# Designing a minibinder for a Roseofilum esterase/lipase

A phenylalanine sits on a loop of the target, an esterase/lipase family protein from Roseofilum, where four side chains of the starting 81-residue minibinder meet it. All structures and binding outcomes here are computer predictions, not measurements.

Target sequence: MSESRNPVVLIHGIFRKAYVFNRMVKYLKERGWDVHRFDVVPNTSVVGLDRLAQQIKTYVDQNFAPDQPIDLIGLSMGGLVSRYYVQRLGGLEKIQRFITIASPHHGTYMAYLLPFIGTVQMRPGSDFLADLNQDVWQLEKVKFSSLWTPYDFVIVPAQSSEMPVGTNVKLCVFPHAMMVRSMSTLVTVEKALMDEL

Starting binder: MLSPPEILLRLFLSDPKFRRLRLKFARIYYKYLVEEQGMSPEEAYAKADKAFPGLGDYDFDDEDFDDDFDEEDEEQLDLFF

A model of the two together, with the target as the first chain:
């Protein structure tokens, strides 16, 4: 019987903390998953997303054996931080399933509201995104999914979350902040973690 | 003709409703410029004021300043982030 679940690591977005995943943690734990989350510091994006991604590597290295595959879920900015970990910090060798939720893979015009390094990195056409997107095909080495909503007013345009690799799942969820707790999202995440998309 | 992101930026920077949040962002930026970039407090204040106009005589070095985002802040943040 090969039904062992991978541990799941959850990475929150800008100006938030791990508590945003309270509902997802409850949902997955009740169904047998080992769920991990931590606060990314700083949560303001005053430092670059590449520096924040090192915190994922540190957490994973300290909490899981080298041969233990894990599943990774990133929310909004946390999806881009997670992409940097996967694509640049050895995550291709560690991550089996990678799910992003309402993440601005092609940038968001809302990132012009702030002058912080991390928000500049999330602007359409940024060097950060251009670098990650030039070899986005590396994500084909993991089971990648991008969950997004056409009613997103934070990821503008909302289609910025669509990716040319993996599986894109459109969910009718409003507003952006509800993506992390909506039942349709939780069910879809479970399906992705079971290879059932 | 202003795009939706341009409208939201102008609202955020000008509407008194968002002043509390603007001050928190301005202080975040100021502290970064001083502590990480080594900028003088005077220059850092000027940059923060340019990015978030209307700071008044606020003391960003005040140790009692509350840097945390509460529920009211998070409701406003949901409009933009």
């Amino acid at each position: 019987m090969s039904e062992s679940r991978n541990p799941v690591v959850l990475i929150h977005g800008i100006f938030r903390k791990a508590y945003v995943f309270n509902r997802m943690v409850k949902y997955l734990k009740e169904r047998g998953w080992d769920v991990h989350r931590f606060d990314v510091v700083p949560n303001t994006s005053v430092v670059g997303l590449d520096r924040l991604a090192q915190q994922i590597k540190t957490y994973v290295d300290q909490n899981f054996a080298p041969d233990q595959p894990i599943d990774l879920i990133g929310l909004s900015m946390g999806g881009l931080v997670s992409r940097y970990y996967v694509q640049r910090l050895g995550g291709l060798e560690k991550i089996q399933r990678f799910i992003t939720i309402a993440s601005p893979h092609h940038g968001t015009y809302m990132a012009y509201l702030l002058p912080f390094i991390g928000t500049v990195q999330m602007r359409p056409g940024s060097d950060f995104l251009a670098d990650l997107n030039q070899d986005v095909w590396q994500l084909e080495k993991v089971k990648f999914s991008s969950l997004w909503t056409p009613y997103d007013f934070v990821i503008v345009p909302a289609q910025s979350s669509e990716m040319p690799v993996g599986t894109n799942v459109k969910l009718c969820v409003f507003p952006h902040a509800m993506m992390v707790r909506s039942m349709s999202t939780l069910v879809t995440v479970e399906k992705a973690l079971m290879d059932e998309l | 003709m202003l795009s939706p992101p341009e409208i939201l930026l102008r609202l955020f920077l000008s509407d008194p409703k968002f002043r509390r949040l603007r001050l928190k962002f301005a202080r975040i930026y100021y502290k970064y410029l001083v502590e990480e970039q080594g900028m003088s407090p005077e220059e850092a204040y000027a940059k923060a004021d340019k990015a978030f106009p209307g700071l008044g005589d606020y003391d960003f070095d005040d140790e009692d300043f509350d840097d945390d985002f509460d529920e009211e802040d998070e409701e406003q943040l949901d409009l933009f982030f």

That phenylalanine is the target's F15, and the site also includes its hydrophobic stretch from L113 to I117. Each design is compared with the parent sequence, meaning the best binder so far.

## Y to K at position 45

Problem: The binder's Y45, in helix 3, has no lasting contact with the target. What happens when it becomes lysine?

Solution: The predicted effect is positive, and K45 enters the parent sequence. Lysine finds no steady partner either. Elsewhere, binder P5 trades target Y109 for V156, and binder F12 reaches target L113. Any benefit is probably indirect.

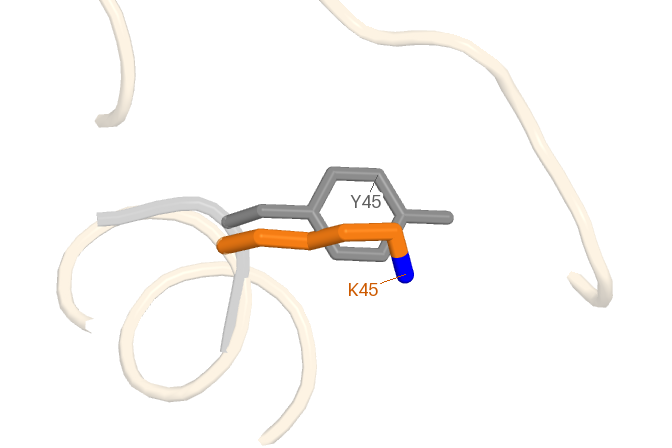
Y to K at position 45, with the old side chain gray and the new orange; target residues, blue in close-ups, are too distant to appear here. Throughout, dashed lines are the polar contacts of just the one model drawn; the text goes by what most predictions agree on, which may be fewer bonds.

## Y to M at position 29

Problem: In helix 2, binder Y29 rests against target P115 and F116. How does methionine compare?

Solution: The predicted effect is neutral, so the parent sequence stands. M29 meets the same two residues, suggesting that a nonpolar chain can cover them about as well as a ring.

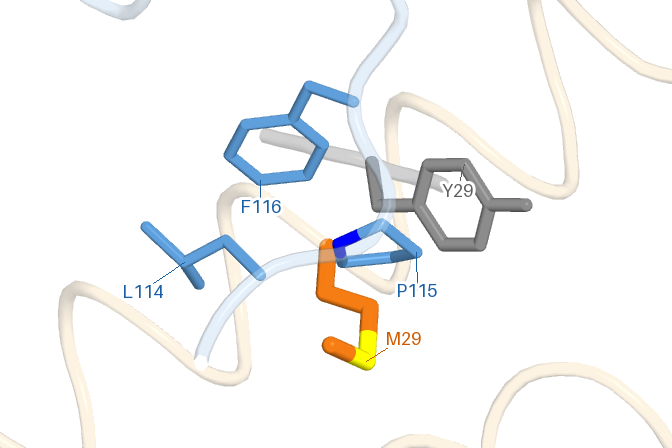
Y to M at position 29, beside target L114, P115 and F116.

## F to L at position 25 and Y to A at position 32

Problem: Also in helix 2, binder F25 touches target F15 and L114, while binder Y32 touches target V46 and I117. What if they become leucine and alanine, respectively?

Solution: Together they have a positive predicted effect, and both are kept. L25 lies against target F15 and F116, and A32 retains only V46. Smaller side chains may let the helix settle more comfortably, though neither mutation can be credited alone.

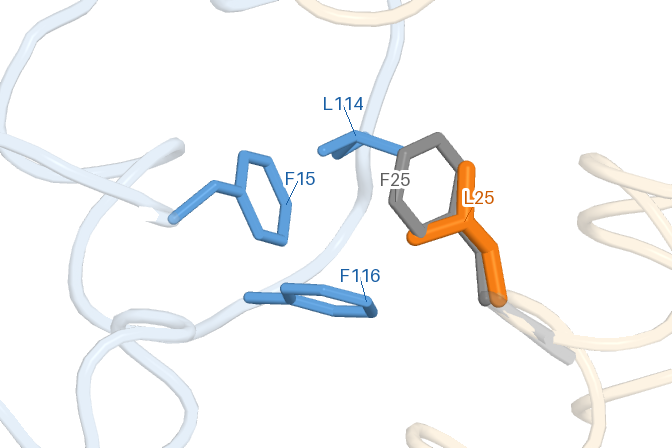
F to L at position 25, with target F15, L114 and F116.

## P to M at position 5

Problem: Binder P5, early in helix 1, contacts target Y109 in this parent sequence. What does methionine do here?

Solution: Predicted binding is about the same, and proline stays. M5 touches target M110 as well as Y109, but the added contact may be too exposed to help.

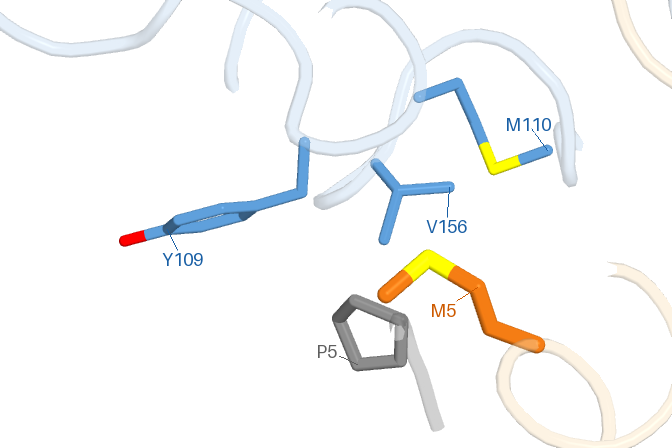
P to M at position 5 near target Y109, M110 and V156, with the old binder overlaid on the new pose.

## L to F at position 9

Problem: Binder L9, in helix 1, leans on target L113. How does phenylalanine fare?

Solution: The predicted effect is positive, and F9 is carried forward. The ring spans target Y112 and L113, while binder L8 gains target F153 and binder F12 gains target L114. A broader hydrophobic face probably seats this helix better.

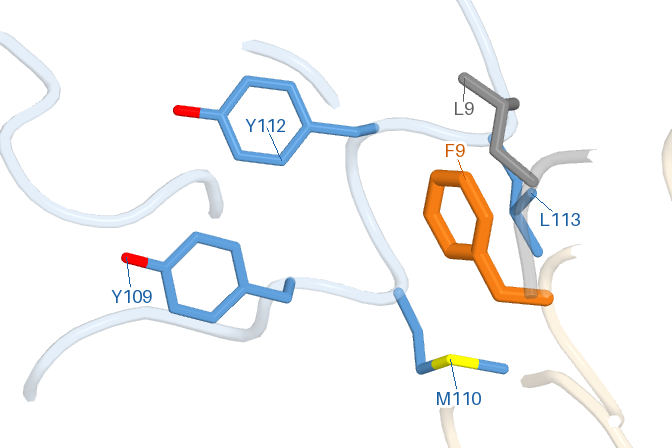
L to F at position 9 near target Y112 and L113, with the old binder overlaid on the new pose.

## E to S at position 36

Problem: Binder E36, in helix 2, forms a salt bridge with target R51. What follows from substituting serine?

Solution: The predicted effect is neutral, and E36 remains. S36 has no consistent target partner, so the bridge seems to add little, perhaps because water competes for its charges.

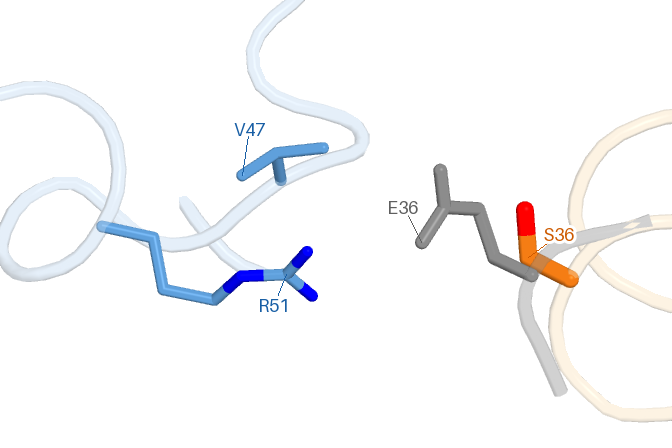
E to S at position 36, with target V47 and R51.

## E to L at position 36

Problem: What if the same glutamate, paired with target R51, becomes leucine instead?

Solution: Again the prediction hardly moves, and the parent sequence is unchanged. L36 only grazes target V46 and V47, probably burying too little surface to matter.

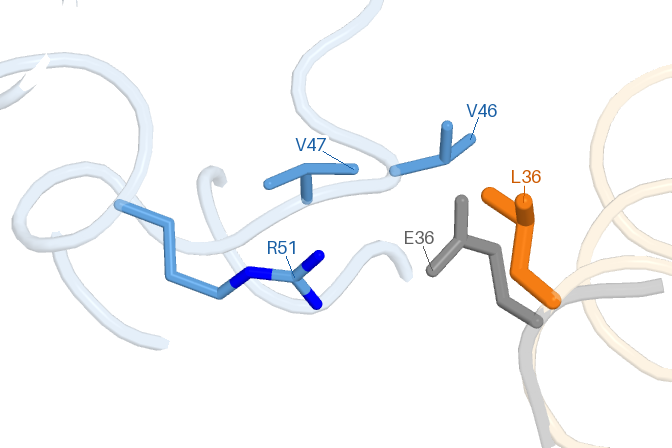
E to L at position 36, with target V46, V47 and R51.

## D to E at position 78

Problem: In helix 4, binder D78 makes a salt bridge to target R16 and sits against A177. What does the longer glutamate do?

Solution: Its predicted effect is neutral, and aspartate stays. E78 keeps the A177 contact but loses the bridge, which therefore appears dispensable.

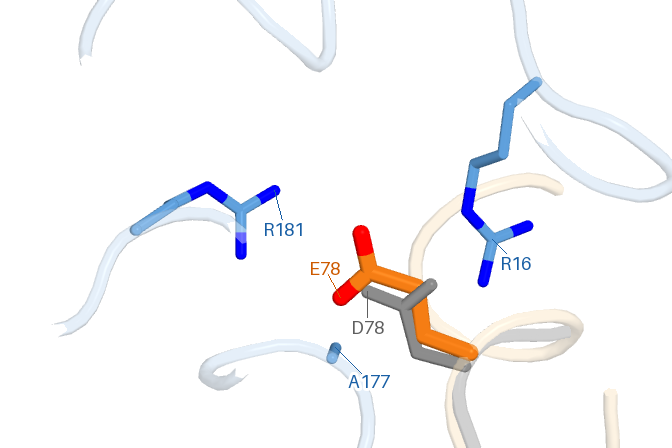
D to E at position 78, with target R16, A177 and R181.

## L to Q at position 77

Problem: Binder L77, in helix 4, presses against target F15. How does glutamine compare?

Solution: The predicted effect is strongly negative, so leucine is retained. Q77 still reaches F15, but its polar amide is probably a poor cover for the ring. Binder L8 and F12 also lose their respective contacts with target F153 and L114.

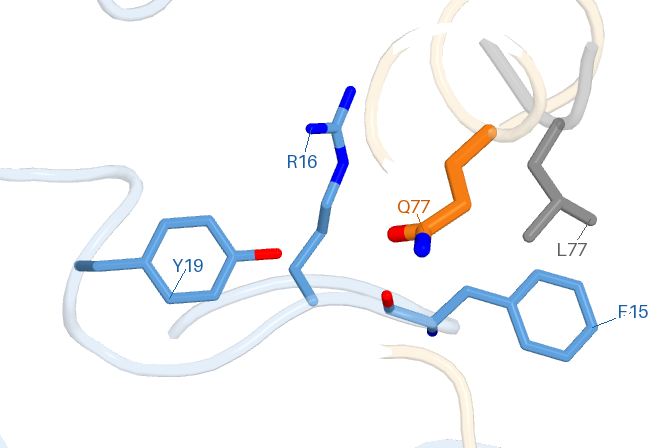
L to Q at position 77, with target F15, R16 and Y19.

## L to K at position 79

Problem: Binder L79, also in helix 4, only brushes target M110 and V154. What happens with lysine?

Solution: There is a large negative predicted effect, and the mutation is dropped. K79 skims V154, while binder P4 and P5 lose target F153, and P5 also loses V156. The faint local contacts hardly explain this, although a charge near hydrophobic surface may unsettle helix 1.

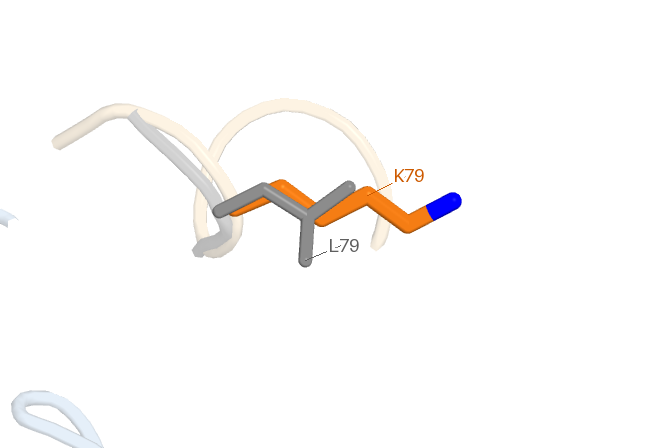
L to K at position 79, with no target residue near enough to show.

## A to F at position 51

Problem: Binder A51, in helix 3, touches target P115. What comes of placing phenylalanine there?

Solution: The predicted effect is neutral, leaving alanine in place. F51 covers target L113, L114 and P115, but binder F12 loses L114. One ring may simply be taking over another's work.

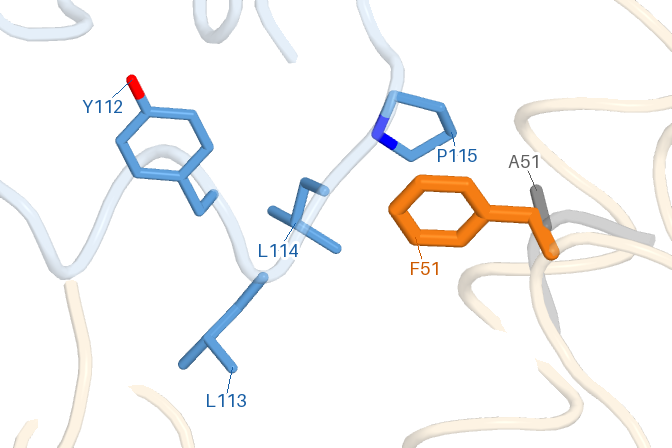
A to F at position 51, with target Y112, L113, L114 and P115.

## D to P at position 78

Problem: Binder D78 contacts target R16 and A177. How does the design respond to proline?

Solution: The predicted effect is sharply negative, and D78 is kept. P78 holds no steady contact, the binder shifts, and helix 1 loses contacts with target F153 and Y112. Since glutamate gave up the salt bridge without penalty, distortion of helix 4 by proline is the likelier cause.

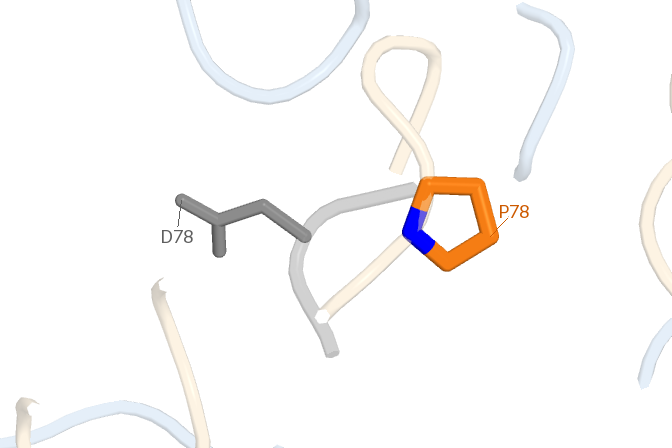
D to P at position 78, with the old binder overlaid on the new pose and no target residue near enough to show.

## A to G at position 32 and F to T at position 81

Problem: Binder A32 touches target V46, and the binder's terminal F81 contacts target F15, L113 and L114. What if they become glycine and threonine, respectively?

Solution: The pair's predicted effect is negative, and neither is adopted. G32 scarcely reaches V46, while T81 meets target I14 and F15 but neither leucine. Lost hydrophobic contact, a more flexible helix 2, or both could be responsible.

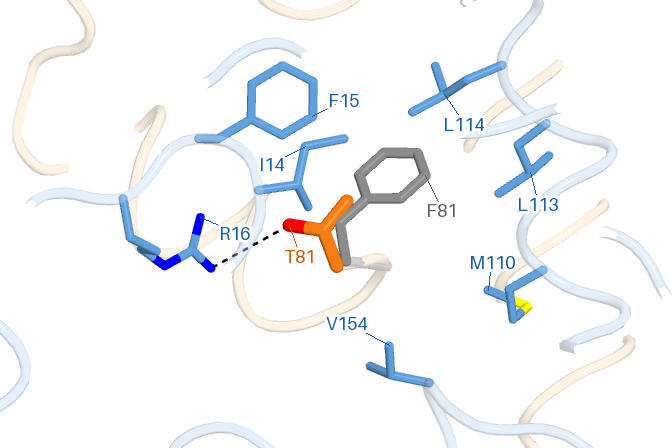
F to T at position 81, with target residues including I14, F15, L113 and L114.

## F to K at position 81

Problem: What if binder F81 alone, lying against target F15, L113 and L114, becomes lysine?

Solution: The predicted effect is strongly negative, so phenylalanine stays. K81 touches target F15 and R16 and makes a backbone hydrogen bond with H176, but leaves both leucines. Its positive charge close to R16 probably compounds the lost packing. Binder P4, P5 and L8 also part from target F153.

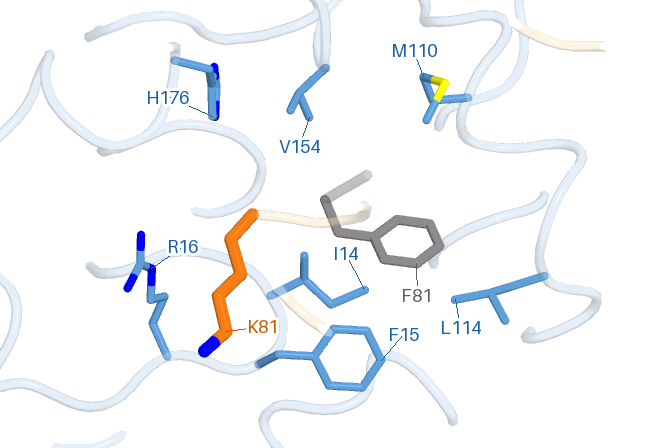
F to K at position 81, with target residues including F15, R16, L114 and H176.

## F to G at position 12

Problem: Binder F12, in helix 1, lies across target L113 and L114. What does glycine do?

Solution: A large negative effect is predicted, and F12 remains. G12 makes no lasting contact, and binder P4, P5 and L8 lose target F153. Removing the ring probably leaves a gap, and glycine may also loosen the helix.

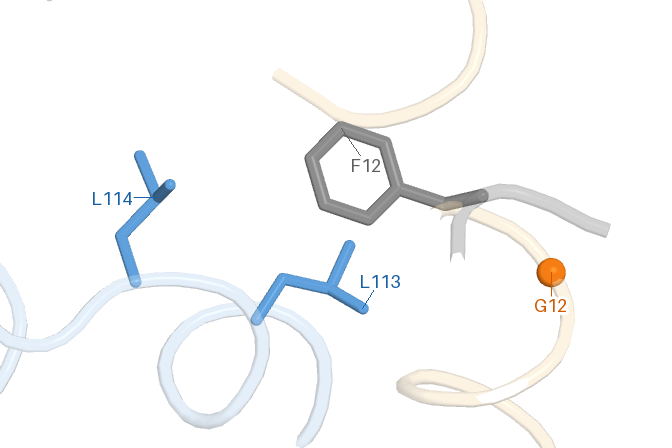
F to G at position 12, with target L113 and L114.

## What this target wants from a binder

The best design carries L to F at position 9, F to L at position 25, Y to A at position 32 and Y to K at position 45. Its predicted binding is far better than the starting binder's, and its interface is modelled with confidence.

Final binder: MLSPPEILFRLFLSDPKFRRLRLKLARIYYKALVEEQGMSPEEAKAKADKAFPGLGDYDFDDEDFDDDFDEEDEEQLDLFF

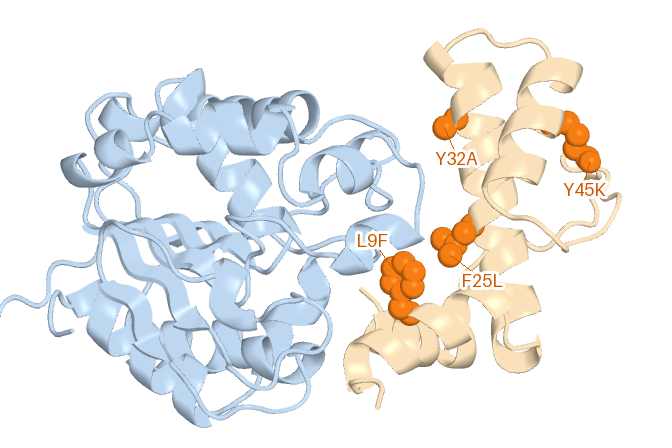
The final complex, with the target pale blue, the binder pale orange and the mutated side chains as orange spheres.

The predictions favor hydrophobic cover over target F15 and Y112 to F116. On the binder, that means phenylalanines at 9, 12 and 81 and leucine at 77, with tyrosine or methionine at 29. They also favor the smaller L25 and A32 as a pair, lysine at 45, and leucine at 79 despite its light contact. Binder P4, P5 and L8 cover target F153, and every design with a negative predicted effect loses some of that cover.

The salt bridges from binder positions 36 and 78 appear optional, and extra bulk at 5 or 51 brings no predicted gain. The predictions argue against a polar amide at 77, lysine at 79 or 81, proline at 78 and glycine at 12.